The target is a DUF3558 domain-containing protein from an unclassified *Caulobacter*.

Target sequence: MWMSRTLAAGAAVSAAAALLAGFAPAPANDVCRLVDKAQMSRIIGKPVALAEAAADDGGPYCNYGVSDDGPFIRVSQLNGDWGQMVGALSDEAQETVANLGAAAVWTPDDYALLVRAKNGTILRVSLDDDDKSLRSGDLKGVAVDIARAALKGMGG

Starting binder sequence: MNLELTERLSRRFERILNFNGPEPPTKSQLEDVAIFALKLHKAIERNPEEREALLELREKVRDYLEENKEEFSKMPFTSRIKEVIAEILA

Structure prediction before any mutation:
């Protein structure tokens, strides 16, 4: 007799109805769960202090920070079309990355990696580390390892 | 020459603005600009030889922050980033 009344408690929590405020379609997968703080820390070689899930019209993403002063990392699952996204890079230096999803492109000027998973999902890994402090400055290698972890976390 | 950093940062800022495209700015664009402001703040402190050029770039960041002041005021940035933004807007 009380079942419908107890649903309000679940609805007040982010697990149930609290996602109403983020009605940006909180996707089924939380990007921060694809690469959690411990995994990210191991990949980048520094403890991650901040890992915050977010979303906007471009899709869900996770912001990581070694500190509030950086370096910063973002892993994004992007809504959209691969061809259009790659076309938008047309004037930037690009490096094809082999053996990573179905296709992958590194843009060294942005320290960013765009990856198409075999299931069609698009990921972007971007690094804000101008001091090149992560893994002796192998930022392309860092981004590739992050993308591999994210792909594994989503089954692809 | 010591202007390489300013030129690289200027191109990065322009890409941040162009990648997200038109209005209204997305949450991720606001975050990217805020992080860029922190990066630029540190660059100004660390590179006296490029200081004048970096301050000119900071004016472009200031213009963007002013244009979108209400949106930035709603963001849950860290105290460090909020301080940098406030200094630029001052």
């Amino acid at each position: 007799m009380w079942m419908s009344r107890t649903l309000a408690a679940g609805a007040a929590v982010s697990a149930a109805a609290a996602l109403l405020a983020g009605f940006a379609p909180a996707p089924a997968n939380d990007v921060c769960r694809l690469v959690d703080k411990a995994q990210m820390s191991r990949i980048i070689g520094k403890p991650v202090a901040l890992a915050e899930a977010a979303a906007d019209d471009g899709g869900p993403y996770c912001n990581y920070g070694v500190s509030d002063d950086g370096p910063f990392i973002r892993v994004s699952q992007l809504n959209g079309d691969w061809g259009q996204m790659v076309g938008a890079l047309s004037d930037e230096a690009q490096e094809t990355v082999a053996n990573l999803g179905a296709a992958a492109v590194w843009t060294p000027d942005d320290y960013a990696l765009l990856v198409r998973a075999k299931n069609g999902t698009i990921l972007r890994v971007s690094l804000d580390d101008d001091d090149k402090s992560l893994r002796s400055g192998d930022l392309k290698g860092v981004a590739v390892d992050i993308a591999r972890a994210a792909l594994k976390g989503m089954g692809g | 020459m010591n202007l390489e950093l300013t030129e690289r940062l200027s191109r990065r800022f322009e890409r941040i603005l162009n990648f997200n495209g038109p209005e209204p700015p997305t949450k991720s664009q606001l975050e990217d600009v805020a992080i860029f402001a922190l990066k630029l703040h540190k660059a100004i402190e660390r590179n006296p030889e490029e200081r004048e050029a970096l301050l000119e770039l900071r004016e472009k960041v200031r213009d963007y922050l002013e244009e979108n002041k209400e949106e930035f005021s709603k963001m849950p940035f860290t105290s460090r980033i909020k301080e940098v933004i406030a200094e630029i807007l001052a």

Structures and changes in binding are all computed here; none has been measured.

The first variant carries two replacements in the binder's second helix, I35W and L38H. In the starting design, I35 packs against the target's F72 and D128, and L38 packs against D69 and F72. Binding is predicted to be plainly weaker with I35W and L38H, so the starting design remains the running best. W35 reaches more of the target, touching N63, F72, I73, R74 and D128, but H38 keeps only D69, now with a hydrogen bond. The pose shifts, and the binder's K42 loses its salt bridge and hydrogen bond to D69. A likely reason is that polar histidine suits the greasy ring of F72 less well than leucine does.

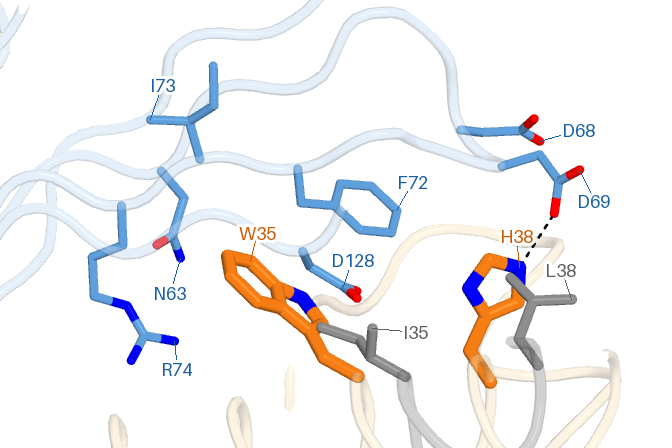
Close-up of I35W and L38H, with the old side chains in gray, the new ones in orange and target residues N63, D68, D69, F72, I73, R74 and D128 in blue. Here and below, any dashes link polar atoms that lie close in one sampled model; the discussion ignores those that don't recur across predictions.

The next variant combines R12H in the first helix with K39P in the second. R12 sits near the target's D109, D110 and D128 without firm contact, while K39 forms salt bridges with D128 and D130. Following R12H and K39P, the binder is expected to bind the target more weakly, by a plain margin, and neither replacement is kept. H12 packs on D110 and P39 still rests on D130, but both salt bridges of K39 are gone. New contacts from the binder's R8, R11 and R15 to D109 do not make up the difference. The loss probably reflects the missing positive charge beside two aspartates.

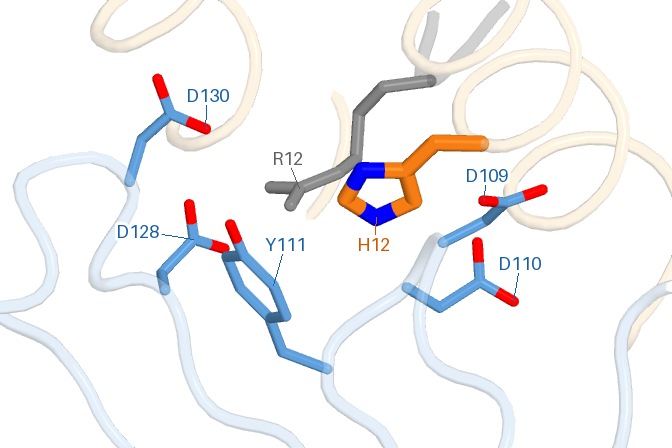
Close-up of R12H, with target residues D109, D110, Y111, D128 and D130.

R15A and R46M come next, in the first and second helices. R15 packs on the target's E92 and D110 and forms a salt bridge with D110; R46 forms one with D131. The predicted verdict on R15A and R46M is much worsened binding, and the running best is unchanged. A15 is left with only a marginal approach to D110, and M46 has no lasting contact. Both replacements remove a positive charge that faces an acidic residue, which plausibly accounts for the drop, though the share of each is unknown.

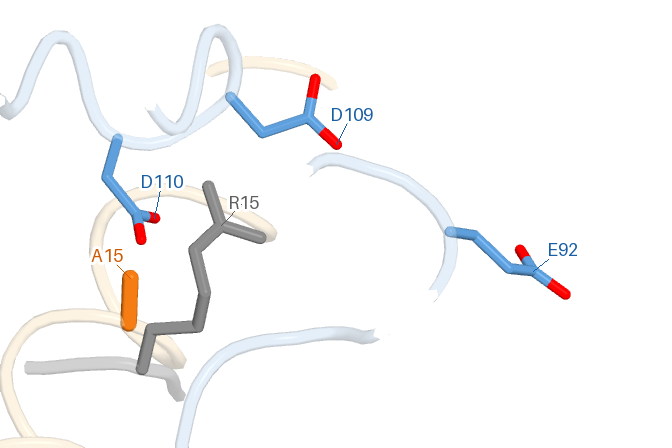
Close-up of R15A, with target residues E92, D109 and D110.

Another variant pairs K27R with R46E, both in the second helix. K27 lies close to the target's A54, A55, D56 and Y61 without settling on any of them, and R46 again starts from its salt bridge with D131. Following K27R and R46E, the modelled complex shows plainly impaired binding, and the running best stands. R27 gains a salt bridge with E52 and packs on A54, whereas E46 makes no steady contact. The likeliest cause is the reversed charge at position 46, since glutamate would be repelled by D131.

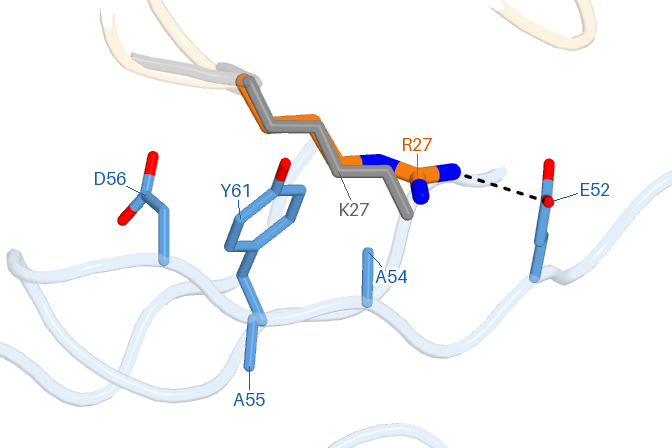
Close-up of K27R, with target residues E52, A54, A55, D56 and Y61.

P22F and P24T both fall in the loop between the first two helices. Neither proline has a steady contact with the target. Versus the running best, the P22F and P24T variant is predicted to bind better, by a plain margin, and both replacements are carried forward. F22 now packs on D57 and G58 in a target loop, and the binder's T26 gains a hydrogen bond to D56. T24 still touches nothing. The added aromatic surface of F22 is a reasonable explanation, but the two replacements are not tested apart.

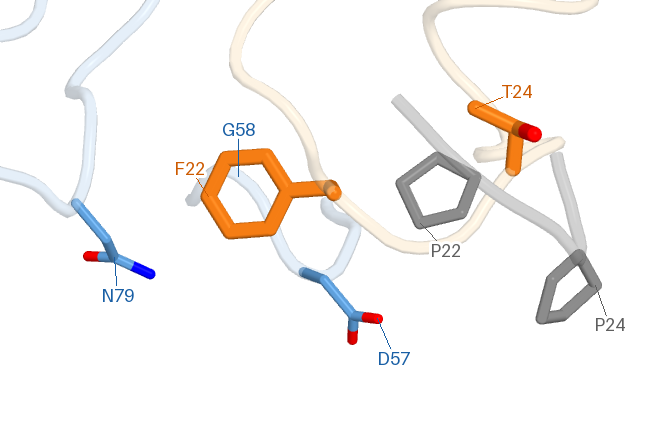
Close-up of P22F and P24T, the old binder laid onto the new pose, with target residues D57, G58 and N79.

On this updated background, E31K and L38I change two residues of the second helix. E31 hydrogen-bonds to the target's Y61 and N63, packs on Y61 and forms a salt bridge with R74; L38 packs on D69 and F72. The E31K and L38I variant is computed to be strongly destabilizing for binding, and it is set aside. The model gives no reliable placement for the binder, so no new contacts can be read. Putting lysine where glutamate met R74 sets two positive charges against each other, a probable source of trouble.

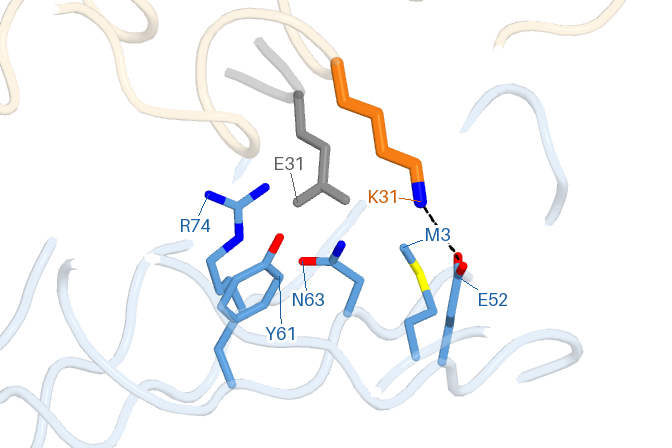
Close-up of E31K, with target residues M3, E52, Y61, N63 and R74.

The following variant has L38I again, now with D32W one turn earlier in the helix. D32 forms a salt bridge with the target's R74, and L38 has the same packing as before. In the model, D32W and L38I render the binder far less sticky toward the target, and the running best is retained. Here too the binder's placement is too uncertain to interpret. Tryptophan carries no charge to pair with R74, which may contribute, but the effect of L38I cannot be separated out.

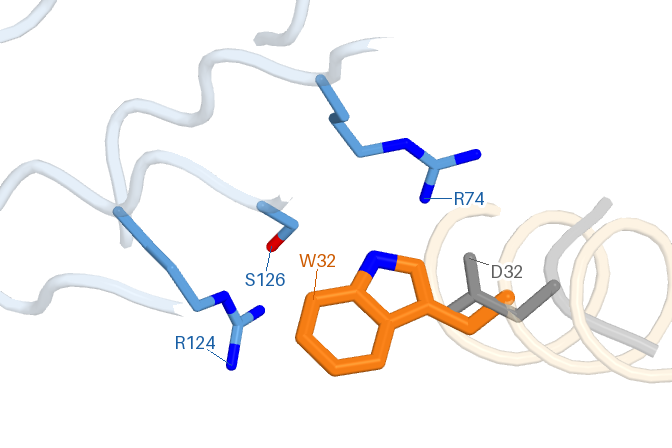
Close-up of D32W, with target residues R74, R124 and S126.

L38V and R46Y are then tried together in the second helix. L38 packs on the target's D69 and F72, and R46 holds its salt bridge with D131. Following L38V and R46Y, the binder is predicted to bind the target much more weakly, and both are dropped. Neither V38 nor Y46 keeps a steady contact. The pose moves, bringing the binder's F19 against L78 and R124 but costing R15 its contacts with E92. The smaller valine probably fills less of the space beside F72, while tyrosine lacks arginine's charge.

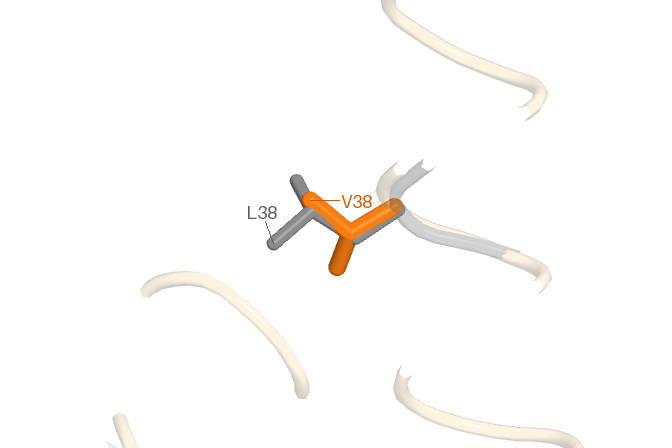
Close-up of L38V, the old binder laid onto the new pose, with no target residue close enough to be drawn.

S28W and D32E also lie in the second helix, S28 near its start. S28 makes backbone hydrogen bonds to the target's D56 and Y61, a side-chain hydrogen bond to D56, and packing against Y61. D32 pairs with R74. The predicted verdict on S28W and D32E is greatly worsened binding, leaving the running best in place. W28 keeps the backbone bonds and packs on Y61 and R74, and E32 keeps the salt bridge, but the side-chain bond from position 28 to D56 is lost, as are F22's packing on G58 and T26's bond to D56. These losses seem too small to explain the whole drop; the bulk of tryptophan may be poorly accommodated.

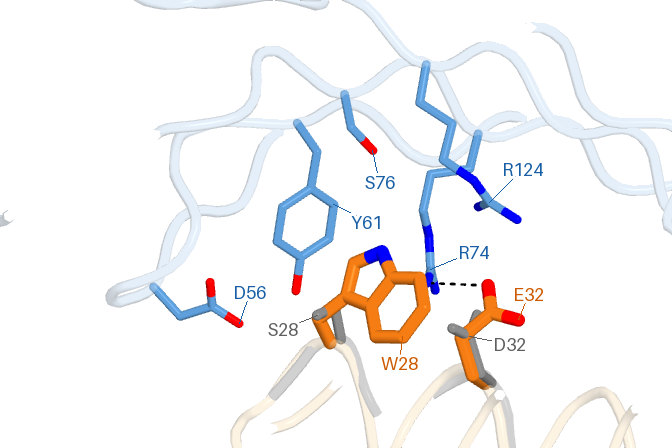
Close-up of S28W and D32E, with target residues D56, Y61, R74, S76 and R124.

The next pair is R15P in the first helix and S28E in the second. R15 packs on the target's E92 and D110 and forms salt bridges with both, while S28 has the bonds to D56 and Y61 just described. Following R15P and S28E, the modelled complex shows severely impaired binding, and the running best does not change. No dependable pose remains from which to read contacts. Both replacements make the binder less positive where it faces acidic residues, a plausible shared cause.

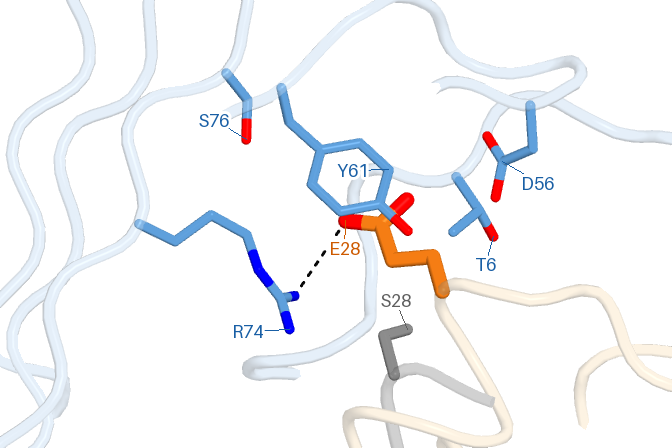
Close-up of S28E, with target residues T6, D56, Y61, R74 and S76.

D32Y joins T78R, which lies in the loop before the fourth helix. D32 pairs with the target's R74; T78 packs on D68 and hydrogen-bonds to its backbone. Versus the running best, the D32Y and T78R variant is predicted to bind far worse, and it goes no further. The binder's position is again unresolved. Losing the negative charge opposite R74 is a likely factor. Arginine beside D68 looks favorable on charge alone, so the contacts do not show whether T78R helps or harms.

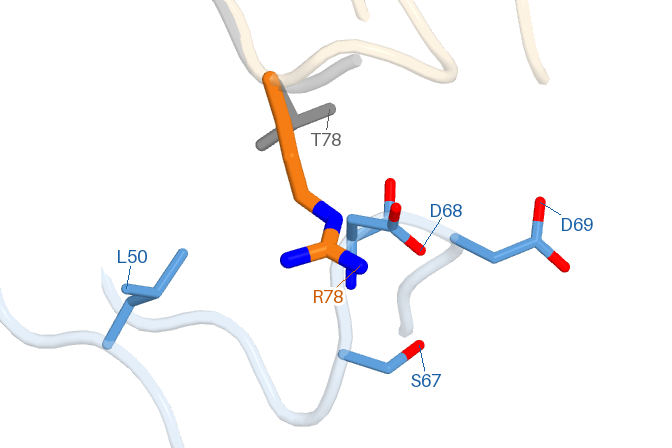
Close-up of T78R, the variant laid onto the earlier design's pose, with target residues L50, S67, D68 and D69.

One variant returns to the loop with F22P and adds K39R in the second helix. F22 packs on the target's D57 and G58, and K39 forms salt bridges with D128 and D130. The F22P and K39R variant is computed to be plainly destabilizing for binding, so F22 and K39 stay. P22 has no steady contact. R39 holds its salt bridge with D130 but not the one with D128, and the pose shifts. Loss of the aromatic packing at position 22 probably matters, though K39R may share the blame.

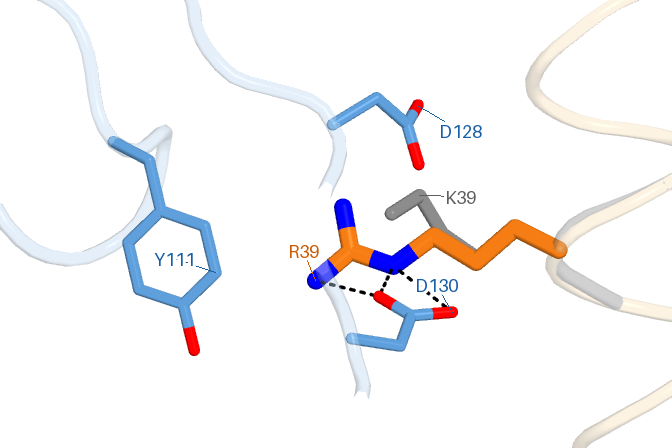
Close-up of K39R, the old binder laid onto the new pose, with target residues Y111, D128 and D130.

E31D and L38V each shorten a side chain in the second helix. E31 bonds to the target's Y61, N63 and R74 and packs on Y61; L38 packs on D69 and F72. In the model, E31D and L38V render the binder much less sticky toward the target, and the running best holds. D31 retains the hydrogen bonds and the salt bridge but not the packing on Y61, and V38 only grazes D69. New contacts from the binder's R12, F19 and K27 do not compensate. Lost packing from two smaller side chains is the simplest reading.

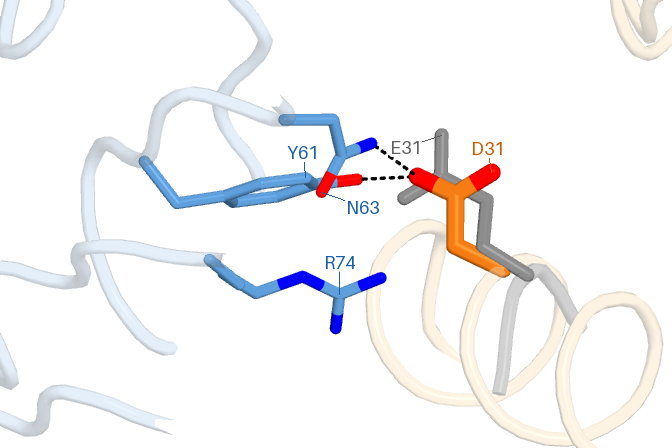
Close-up of E31D, with target residues Y61, N63 and R74.

N20Q and M75I both sit in loops, and neither original residue has a steady contact with the target. Following N20Q and M75I, the binder is predicted to bind the target more strongly, by a plain margin, and both replacements are carried forward. Q20 comes only loosely near G58, L78, N79 and M85, and I75 touches nothing. Elsewhere, the binder's F19 now packs on L78 and R124, and the backbone of K27 hydrogen-bonds to D56. These contacts may help, but they do not show how either replacement brings about the gain.

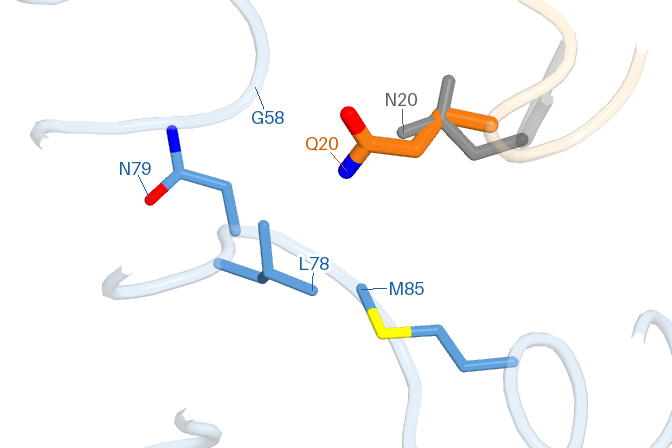
Close-up of N20Q, with target residues G58, L78, N79 and M85.

K42E in the second helix is paired with S79E at the start of the fourth. K42 forms a salt bridge with the target's D69 and hydrogen-bonds to its backbone, while S79 lies loosely near D68. The predicted verdict on K42E and S79E is heavily worsened binding, and the running best is kept. Neither new glutamate has a steady contact, and as the pose shifts, L38 and R80 lose packing on D69 and R80 also leaves D68. Negative side chains beside these two aspartates would be expected to repel them.

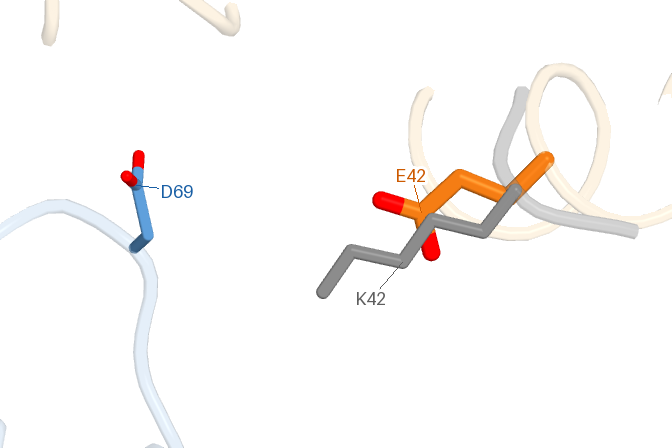
Close-up of K42E, with target residue D69.

The best design overall is therefore the one carrying P22F, P24T, N20Q and M75I, predicted to bind far better than the starting binder.

Final binder sequence: MNLELTERLSRRFERILNFQGFETPTKSQLEDVAIFALKLHKAIERNPEEREALLELREKVRDYLEENKEEFSKIPFTSRIKEVIAEILA

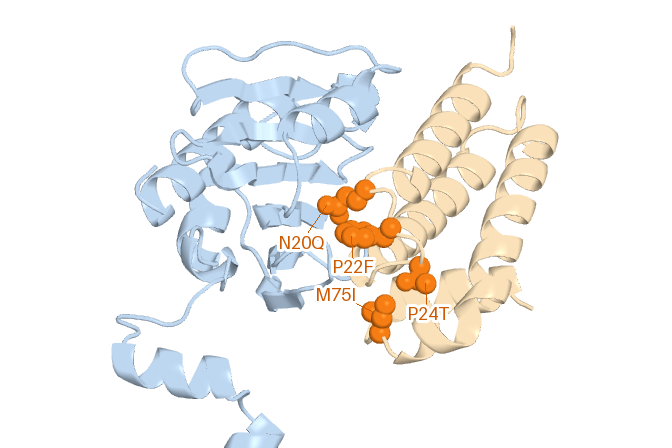
The whole final complex, with the target in pale blue, the binder in pale orange and the side chains that differ from the start shown as orange spheres.

The predictions favor a binder whose charges mirror those of the target. Much of this surface is acidic, and positive side chains suit it: R15 toward E92 and D110, K39 toward D128 and D130, K42 toward D69, and R46 toward D131. Every replacement tried at these positions accompanies a predicted loss, including the charge-preserving K39R, but always alongside a second edit. The target's R74 calls for the opposite, and E31 and D32 supply it. Even the conservative E31D and D32E appear only in weaker variants, so length may matter as well as charge.

Between these charges, the target's F72 favors greasy side chains at positions 35 and 38. Histidine, isoleucine and valine at 38 all coincide with losses, which makes leucine the safest choice there. Near D56 and Y61, small, polar S28 is preferred over tryptophan or glutamate in the pairs tested. In the preceding loop, phenylalanine at 22 looks useful against D57 and G58: it arrives with a gain and leaves with a loss, though never alone. F19's packing on L78 and R124 accompanies a gain once, but also appears in two weaker variants, so it is not enough by itself.

What to avoid, then, is negative charge facing the aspartates, positive charge facing R74, and trimmed or polar side chains against F72. The benefits of P24T, N20Q and M75I remain unexplained by direct contacts and are best treated as specific to this design.